User: The target is the UPF0342 protein PEPE_0673 from Lactobacillaceae: MAVNIYDTANQMEQEIRQTSEYKSLQEAFAEVRKDEHASALYSKFQDVQSNLQQKQMNGEELTEEEIKNVHEIADQIEKVDLIKDLMDKERNMNQLFSDVSQIIVKPIQELYKN

The starting antibody Fv is: VH: QVQLQQSGPGLVKPSGTLSLTCAVSGAFYSFFISISWVRQSPGRGLEWIGGISYSGSTDYSPSLKSRVTMSVDQPKNQFSLHLTSVTAADTAVYYCARELFFLDYWGQGTLVTVSS VL: DIQLTQSPSSLSVSVGDRVTITCRASQAVSFLLAWYQQKPGKAPKLLLYAVSTLQSGVPSRFSGSGSGTDFTLTISSLQPEDFATYYCQHSSGGVFFGGGTKVEIK

Predicted complex (target, then binder):
């Protein structure tokens, strides 16, 4: 069979690296890593988000202290432009990924159409 | 700083559809954050209409759910409220608010009048 | 399902007074209780969350307490800028508000 979908996927990976969305995200990460406070805060937020996601998947209720901690971290993040800029770039990259994913899933979606 | 900017027409005819938009800026994105819609009138006080997460998951007030639709345009951070078959009882100030377990940031409010 | 009853519905007070506003739930509720301040023509503003935790930027004269069905907002020394309507709110399977308490300053 002449079709090799994995070569196409590897080509796409290479081209994603050349997009303005990816380059902007890469630059935003570099800026956060240069700032010790922003880097530490962003890492703490990622840990909190991961824990909350895990509890949601397990059907666990959040504790009072966890809710207070989320509010505290949210207040801190909202005051740090470097982190908000990084998150804007993440959203742009997620949009690109979503657009590409819609194209890729189309053949399968067509088989399941009502 | 987090800002919620509301827009939409302030006058709606009876039996029509109330449509409002809330644009969110200065906020971070996360699965545990939602936008709630709340309305306020002299006879009803503050009444929660429903909420929608950034992922598009909705939860509507039981008393309004048959007439309410909410949506999100994720790339634009824009949230929409649609309330169908309106009557004079739907005249109120409508607010969007960010829900981080509590309603910590509110839009400026939109007075919507339903008049014949 | 859960109804929140605030009392009093209104009060007239003097600067410097200790003000107490109560919020009673129709059944026992958790720590997911908040208080909001609303001034005329403005949106509500979060004051306290999780019963007793002050929102950032809220003066320390505001405090909250309570558990079960009975919750209290206290202003230890009322200031002229505290003229407003105050609402309690609970989140459990939805968002439920109290009827409000209007605080007027003489």

How does it sit on the target?

Expert: The structures and binding effects here are all computed, not observed. Numbering runs sequentially along each chain.

The Fv lies across a mostly helical surface. In CDR-H1, heavy F28 nestles among target F45, A74, I77, E78 and M87, with heavy F31 and F32 near target Q49 and L52. CDR-H3 covers target L62, I67, V70 and H71, and heavy R98 forms a salt bridge with target E78. The light chain meets the target from T63 to H71.

User: Heavy L103, in CDR-H3, has no lasting target contact. Does L103F compromise predicted binding?

Expert: No, it matches the starting design, which remains the parent. The phenylalanine makes no steady contact either, so its extra bulk probably goes unused.

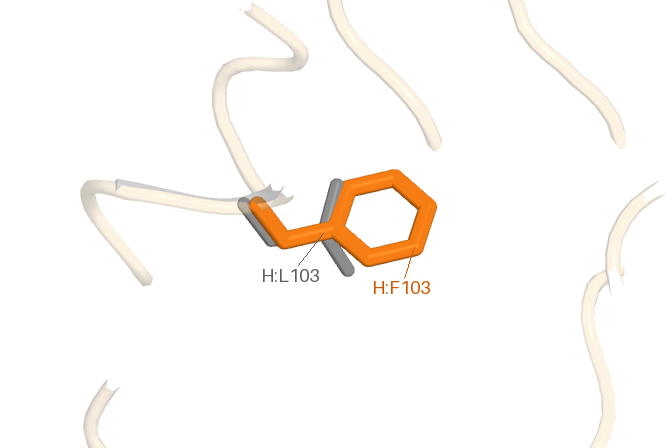
Heavy L103F, with no target residue near enough to draw; close-ups show old side chains gray, new ones orange and target residues blue. In every panel, a dashed line is a polar contact in that particular model; the text counts only contacts that most of the models share.

User: Light S56, in CDR-L2, grazes target D75 and K79. Suppose S56P were present. Would the model make this a poorer binder?

Expert: No, about as good as before, so the parent stays. Proline just brushes D75, suggesting little depends on this edge.

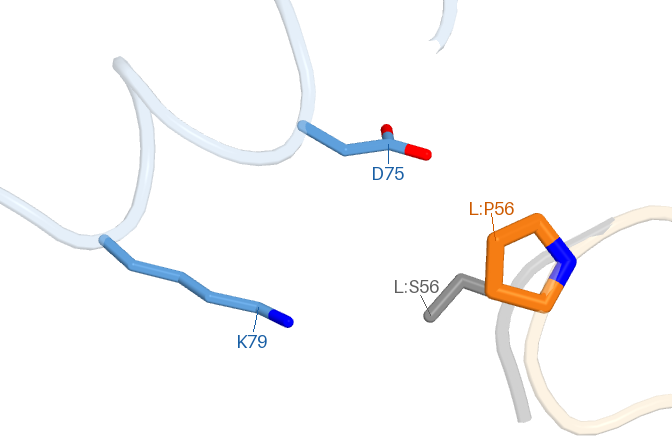
Light S56P beside target D75 and K79.

User: Heavy F28 fills its pocket, heavy F101 touches target L62, I67 and V70, and light framework Y49 meets target K68 and H71. Say we introduce heavy F28L + heavy F101V + light Y49N. Predicted gain, loss, or no real change?

Expert: A large loss, and the mutant is dropped. It has no reliable pose to read contacts from. Shrinking these aromatics together plausibly removes too much packing, but no single substitution can be blamed.

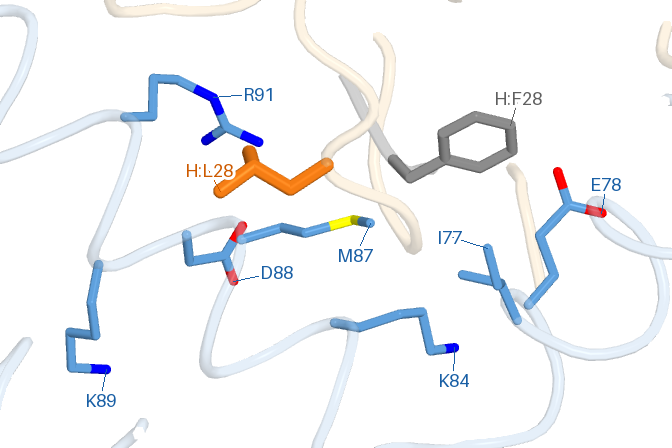
Heavy F28L laid onto the parent's pose, near target I77, E78, K84 and M87.

User: Heavy F32 rests against target F45, Q49, L52 and V70. For F32L, which way does predicted binding move?

Expert: Upward, and this mutant becomes the parent. Leucine keeps F45 and L52, while heavy S30 gains contact with F45 and heavy F31 loses L52. The contact changes alone don't explain the gain; perhaps a smaller hydrophobic side chain lets the loop settle more comfortably.

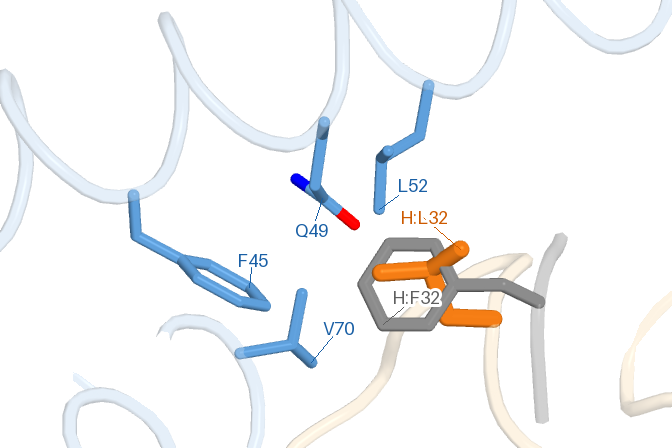
Heavy F32L among target F45, Q49, L52 and V70.

User: In this parent, heavy Y29 lies against target R91, and heavy F102 against target H71. Would Y29Q + F102Q hurt how the binder sticks?

Expert: Yes, it's predicted to hurt, so neither is kept. Heavy Q29 still reaches R91, but Q102 has no steady contact. Some contacts appear nearby, while hydrogen bonds from heavy G26 to target K84 and heavy N77 to R91 disappear. Flat rings probably suit arginine and histidine better than glutamine does, though either substitution could be responsible.

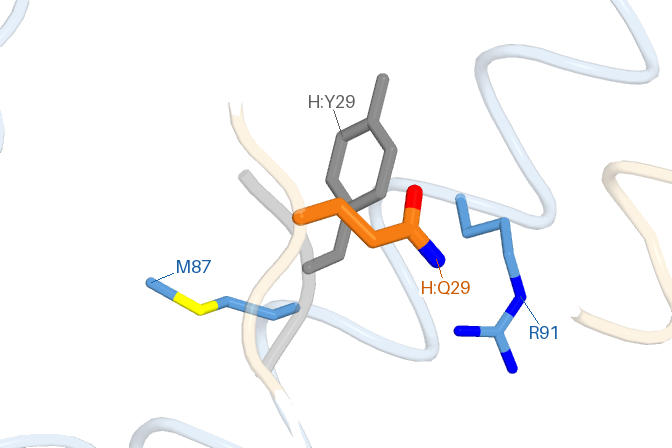
Heavy Y29Q near target M87 and R91.

User: Heavy G26 has that backbone hydrogen bond to target K84, heavy F28 occupies its pocket, and light Y49 touches target H71. With heavy G26E + heavy F28K + light Y49Q, would the modelled complex be more or less stable?

Expert: Much less stable, with no trustworthy pose, so the parent stands. A charged lysine in a largely hydrophobic pocket is one suspect, but losing glycine's flexibility or the tyrosine ring could also matter.

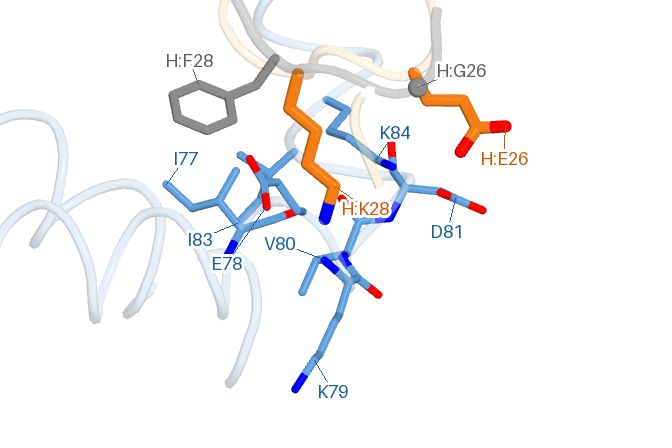
Heavy F28K and G26E laid onto the parent's pose, near target I77, E78, D81 and K84.

User: Heavy S55 in CDR-H2 and light S92 in CDR-L3 have no steady contacts, while heavy F101 covers target L62, I67 and V70. Does heavy S55D + heavy F101L + light S92K compromise predicted binding?

Expert: No, it's an improvement, and all three carry forward. Heavy L101 covers the same hydrophobic patch, heavy D55 stays unengaged, and light K92 forms a salt bridge with target E61. Light S52 also gains a hydrogen bond to target E64, and light A50 replaces light F31 against I67. The new charge pair is an appealing explanation, but its share isn't isolated.

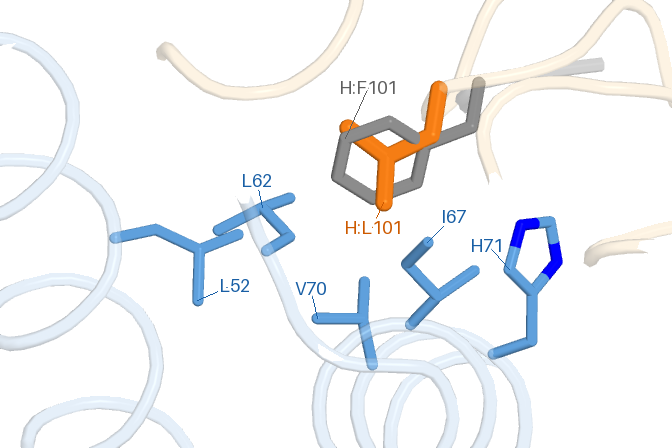
Heavy F101L among target L52, L62, I67, V70 and H71.

User: Heavy Y29 now leans on target M87 and R91. Suppose Y29M were present. Would you expect a poorer binder?

Expert: Yes, a far poorer one is predicted, so tyrosine stays. Methionine only skims both residues, and light S52 loses its bond to target E64. As this is a lone substitution, position 29 clearly matters in the model, probably because a broad ring supports the arginine and methionine better than a flexible chain.

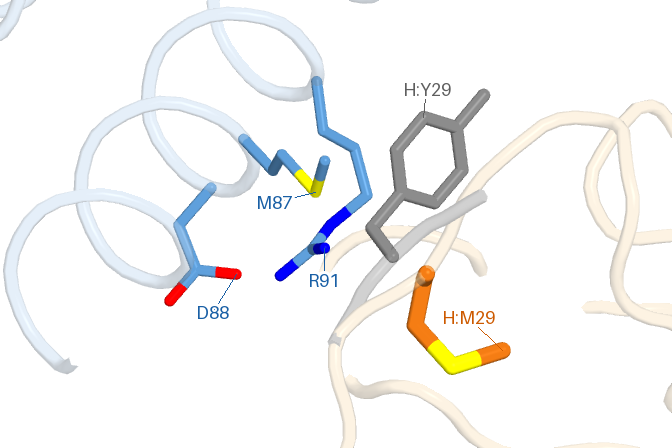
Heavy Y29M near target M87, D88 and R91.

User: Light F31, in CDR-L1, contacts target E64. Say we make it F31Y. Predicted gain, loss, or no real change?

Expert: No real change, and the parent stays. Tyrosine keeps the E64 contact, and its hydroxyl apparently adds nothing useful.

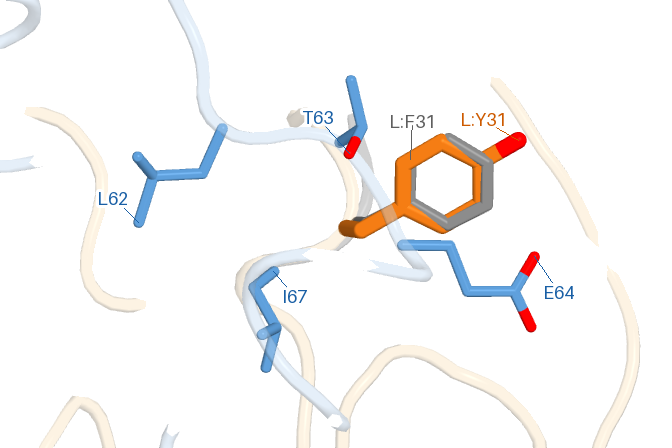
Light F31Y beside target T63, E64 and I67.

User: Heavy F28 now touches target K84 as well as its original pocket, and light S52 hydrogen-bonds to target E64. For heavy F28Y + light S52N, what is the predicted direction?

Expert: Sharply downward, so both are discarded. Heavy Y28 stays in the pocket but loses K84, and light N52 bonds to target K68 instead. Heavy G26 also loses K84, heavy V2 loses target E78, and heavy Y29 loses target M87. That suggests the added hydroxyl disturbs CDR-H1, although the light substitution may contribute.

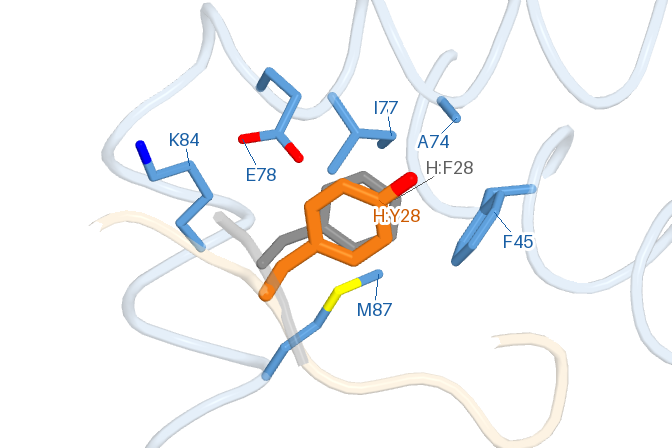
Heavy F28Y among target F45, A74, I77, E78, K84 and M87.

User: Heavy F31 lies along target Q49 and Q53, and heavy Y105 now just grazes target D75 and E78. Would F31P + Y105H hurt binding?

Expert: No, it's predicted to help, and this becomes the parent. Heavy P31 retains only Q49, and heavy H105 brushes E78. No new contact explains the gain. Proline might steady CDR-H1, but the two substitutions can't be separated.

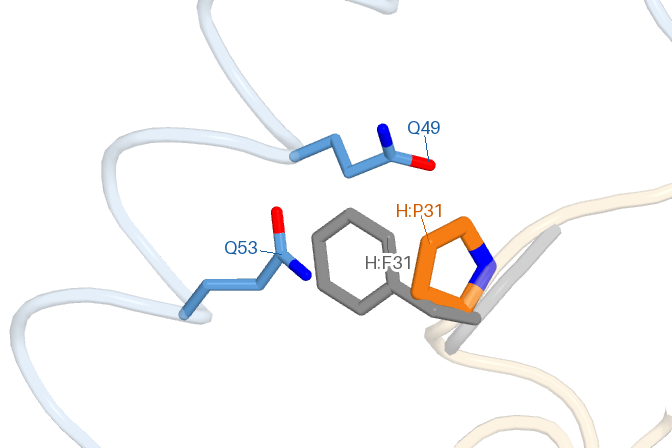
Heavy F31P beside target Q49 and Q53.

User: Heavy E99, in CDR-H3, has no lasting contact. Light S30 touches target E61, and light F31 touches target T63 and E64. With heavy E99L + light S30N + light F31Y, is the modelled complex more or less stable?

Expert: About equally stable, so nothing carries forward. Heavy L99 stays unengaged, light N30 hydrogen-bonds to E61, and light Y31 keeps only E64. Light S52 loses its bond to E64, so the small gains and losses may cancel.

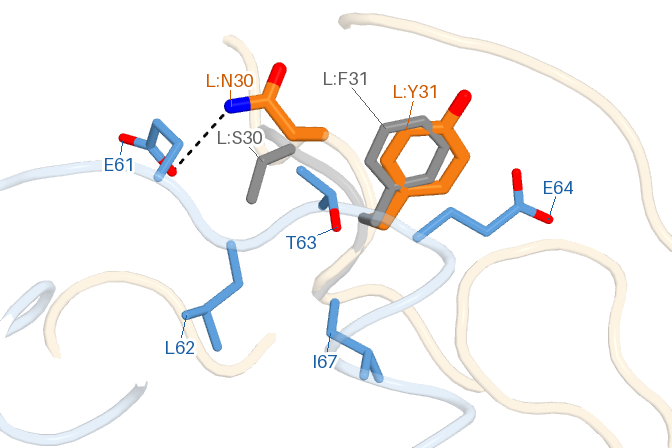
Light F31Y and S30N near target E61, T63 and E64.

User: Take the same unengaged heavy E99, and light F31 against target T63 and E64. Does heavy E99L + light F31Y alone compromise predicted binding?

Expert: No, it matches the parent, which stays. Again L99 finds no partner and Y31 touches only E64. Neither the charge at heavy 99 nor the T63 contact seems important.

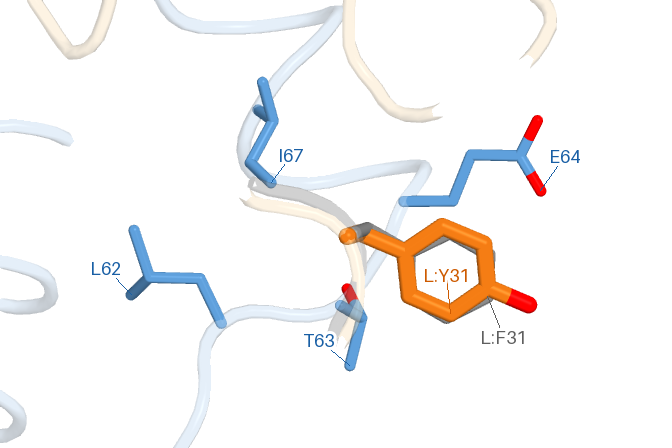
Light F31Y near target L62, T63, E64 and I67.

User: Heavy L32 now sits against target Q49 and L52, and light S52 bonds to target E64. Suppose heavy L32Y + light S52F were present. A poorer binder, by prediction?

Expert: Yes, a poorer one, and it is set aside. Heavy Y32 keeps both contacts and adds target Q53, hydrogen-bonding to its backbone, but heavy P31 loses Q49. Light F52 touches E64 without the hydrogen bond. Crowding at heavy 32 would fit leucine's earlier advantage over phenylalanine, though the light substitution may share the cost.

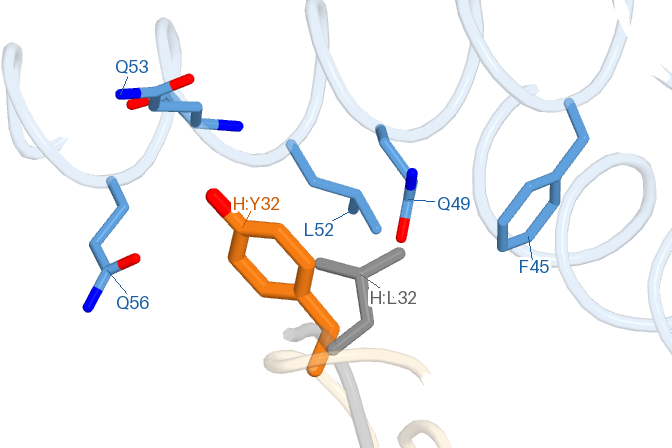
Heavy L32Y among target F45, Q49, L52, Q53 and Q56.

User: Heavy Y29 contacts target M87 and R91, and light A50, in CDR-L2, contacts target I67. Say we introduce heavy Y29I + light A50V. Predicted gain, loss, or no real change?

Expert: A large loss, so the parent holds. Light V50 reaches target E64, I67 and K68, but heavy I29 keeps only R91. Heavy G26 and F28 lose target K84, and heavy S30 loses target F45. This echoes the other replacements of Y29, though valine's bulk could also shift the fit.

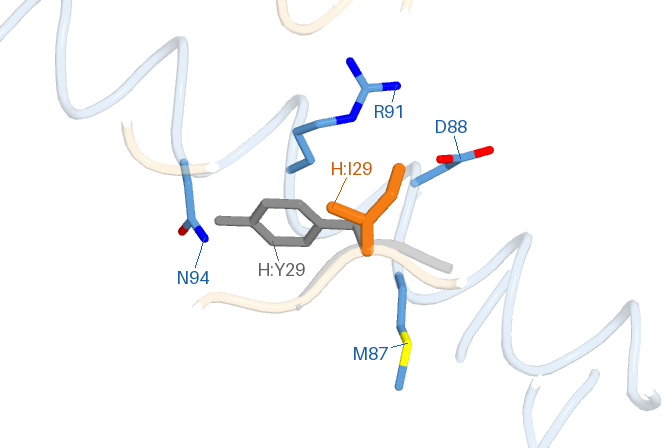
Heavy Y29I near target M87, D88, R91 and N94.

User: Heavy S53, in CDR-H2, has no steady contact. Light S30 meets target E61, and light F31 meets target T63 and E64. For heavy S53D + light S30N + light F31Y, which way does predicted binding go?

Expert: Neither way, and the parent is unchanged. Heavy D53 finds no partner, light N30 bonds to E61, and light Y31 keeps E64. A hydrogen bond at this rim probably gains little over bonding to water.

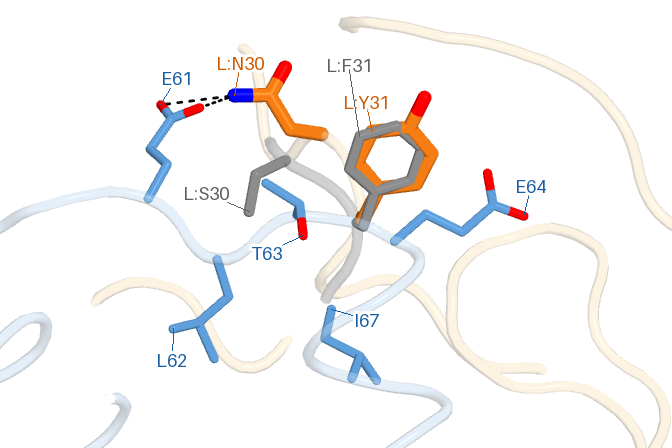
Light F31Y and S30N beside target E61, T63 and E64.

User: Heavy A27 skims target K84, and light L32 skims target I67. Would heavy A27G + light L32D hurt binding?

Expert: No, the model suggests no real effect, and neither is adopted. Heavy G27 still skims K84, while light D32 makes no steady contact. Both original contacts were probably too slight to matter.

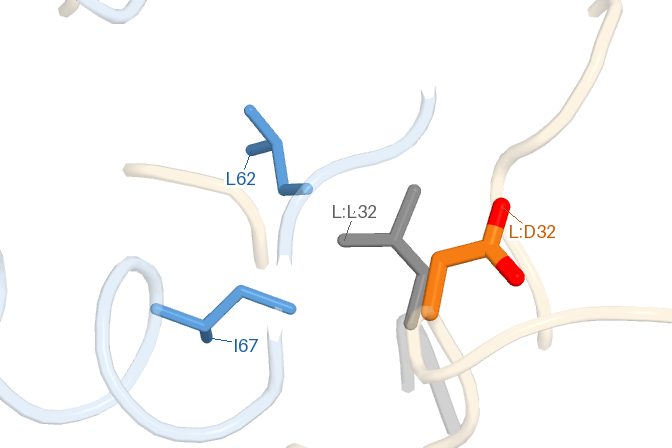
Light L32D near target L62 and I67.

User: Which design is best overall?

Expert: The parent carrying heavy F31P + F32L + S55D + F101L + Y105H and light S92K. It has a confidently modelled interface and is predicted to bind far better than the start: VH: QVQLQQSGPGLVKPSGTLSLTCAVSGAFYSPLISISWVRQSPGRGLEWIGGISYDGSTDYSPSLKSRVTMSVDQPKNQFSLHLTSVTAADTAVYYCARELLFLDHWGQGTLVTVSS VL: DIQLTQSPSSLSVSVGDRVTITCRASQAVSFLLAWYQQKPGKAPKLLLYAVSTLQSGVPSRFSGSGSGTDFTLTISSLQPEDFATYYCQHSKGGVFFGGGTKVEIK

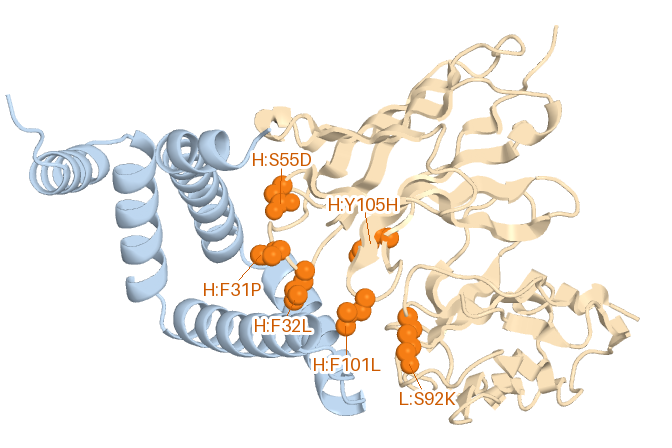
The final complex, with the target pale blue, the binder pale orange and side chains that differ from the start as orange spheres.

User: What does this target want from a binder?

Expert: The predictions favor phenylalanine at heavy 28, in the pocket around target F45, I77 and M87, and tyrosine at heavy 29, against target M87 and R91. The case for Y29 is more direct, since F28 only changes alongside other substitutions. Leucine is preferred at heavy 32, beside target L52, and proline fits at heavy 31.

Around target L62, I67, V70 and H71, the favored design presents hydrophobic heavy L100, L101 and F102 and aromatic light Y49. It pairs positive side chains with the target's glutamates: heavy R98 with E78, and light K92 with E61.

The predictions argue against removing the ring at heavy 29 and, less conclusively, against smaller or more polar residues at heavy 28, heavy 102 and light 49. Extra bulk at heavy 32, light 50 or light 52 is also suspect. The substitutions at light 30, 31 and 56 make little difference, and extra contacts alone don't guarantee better predicted binding.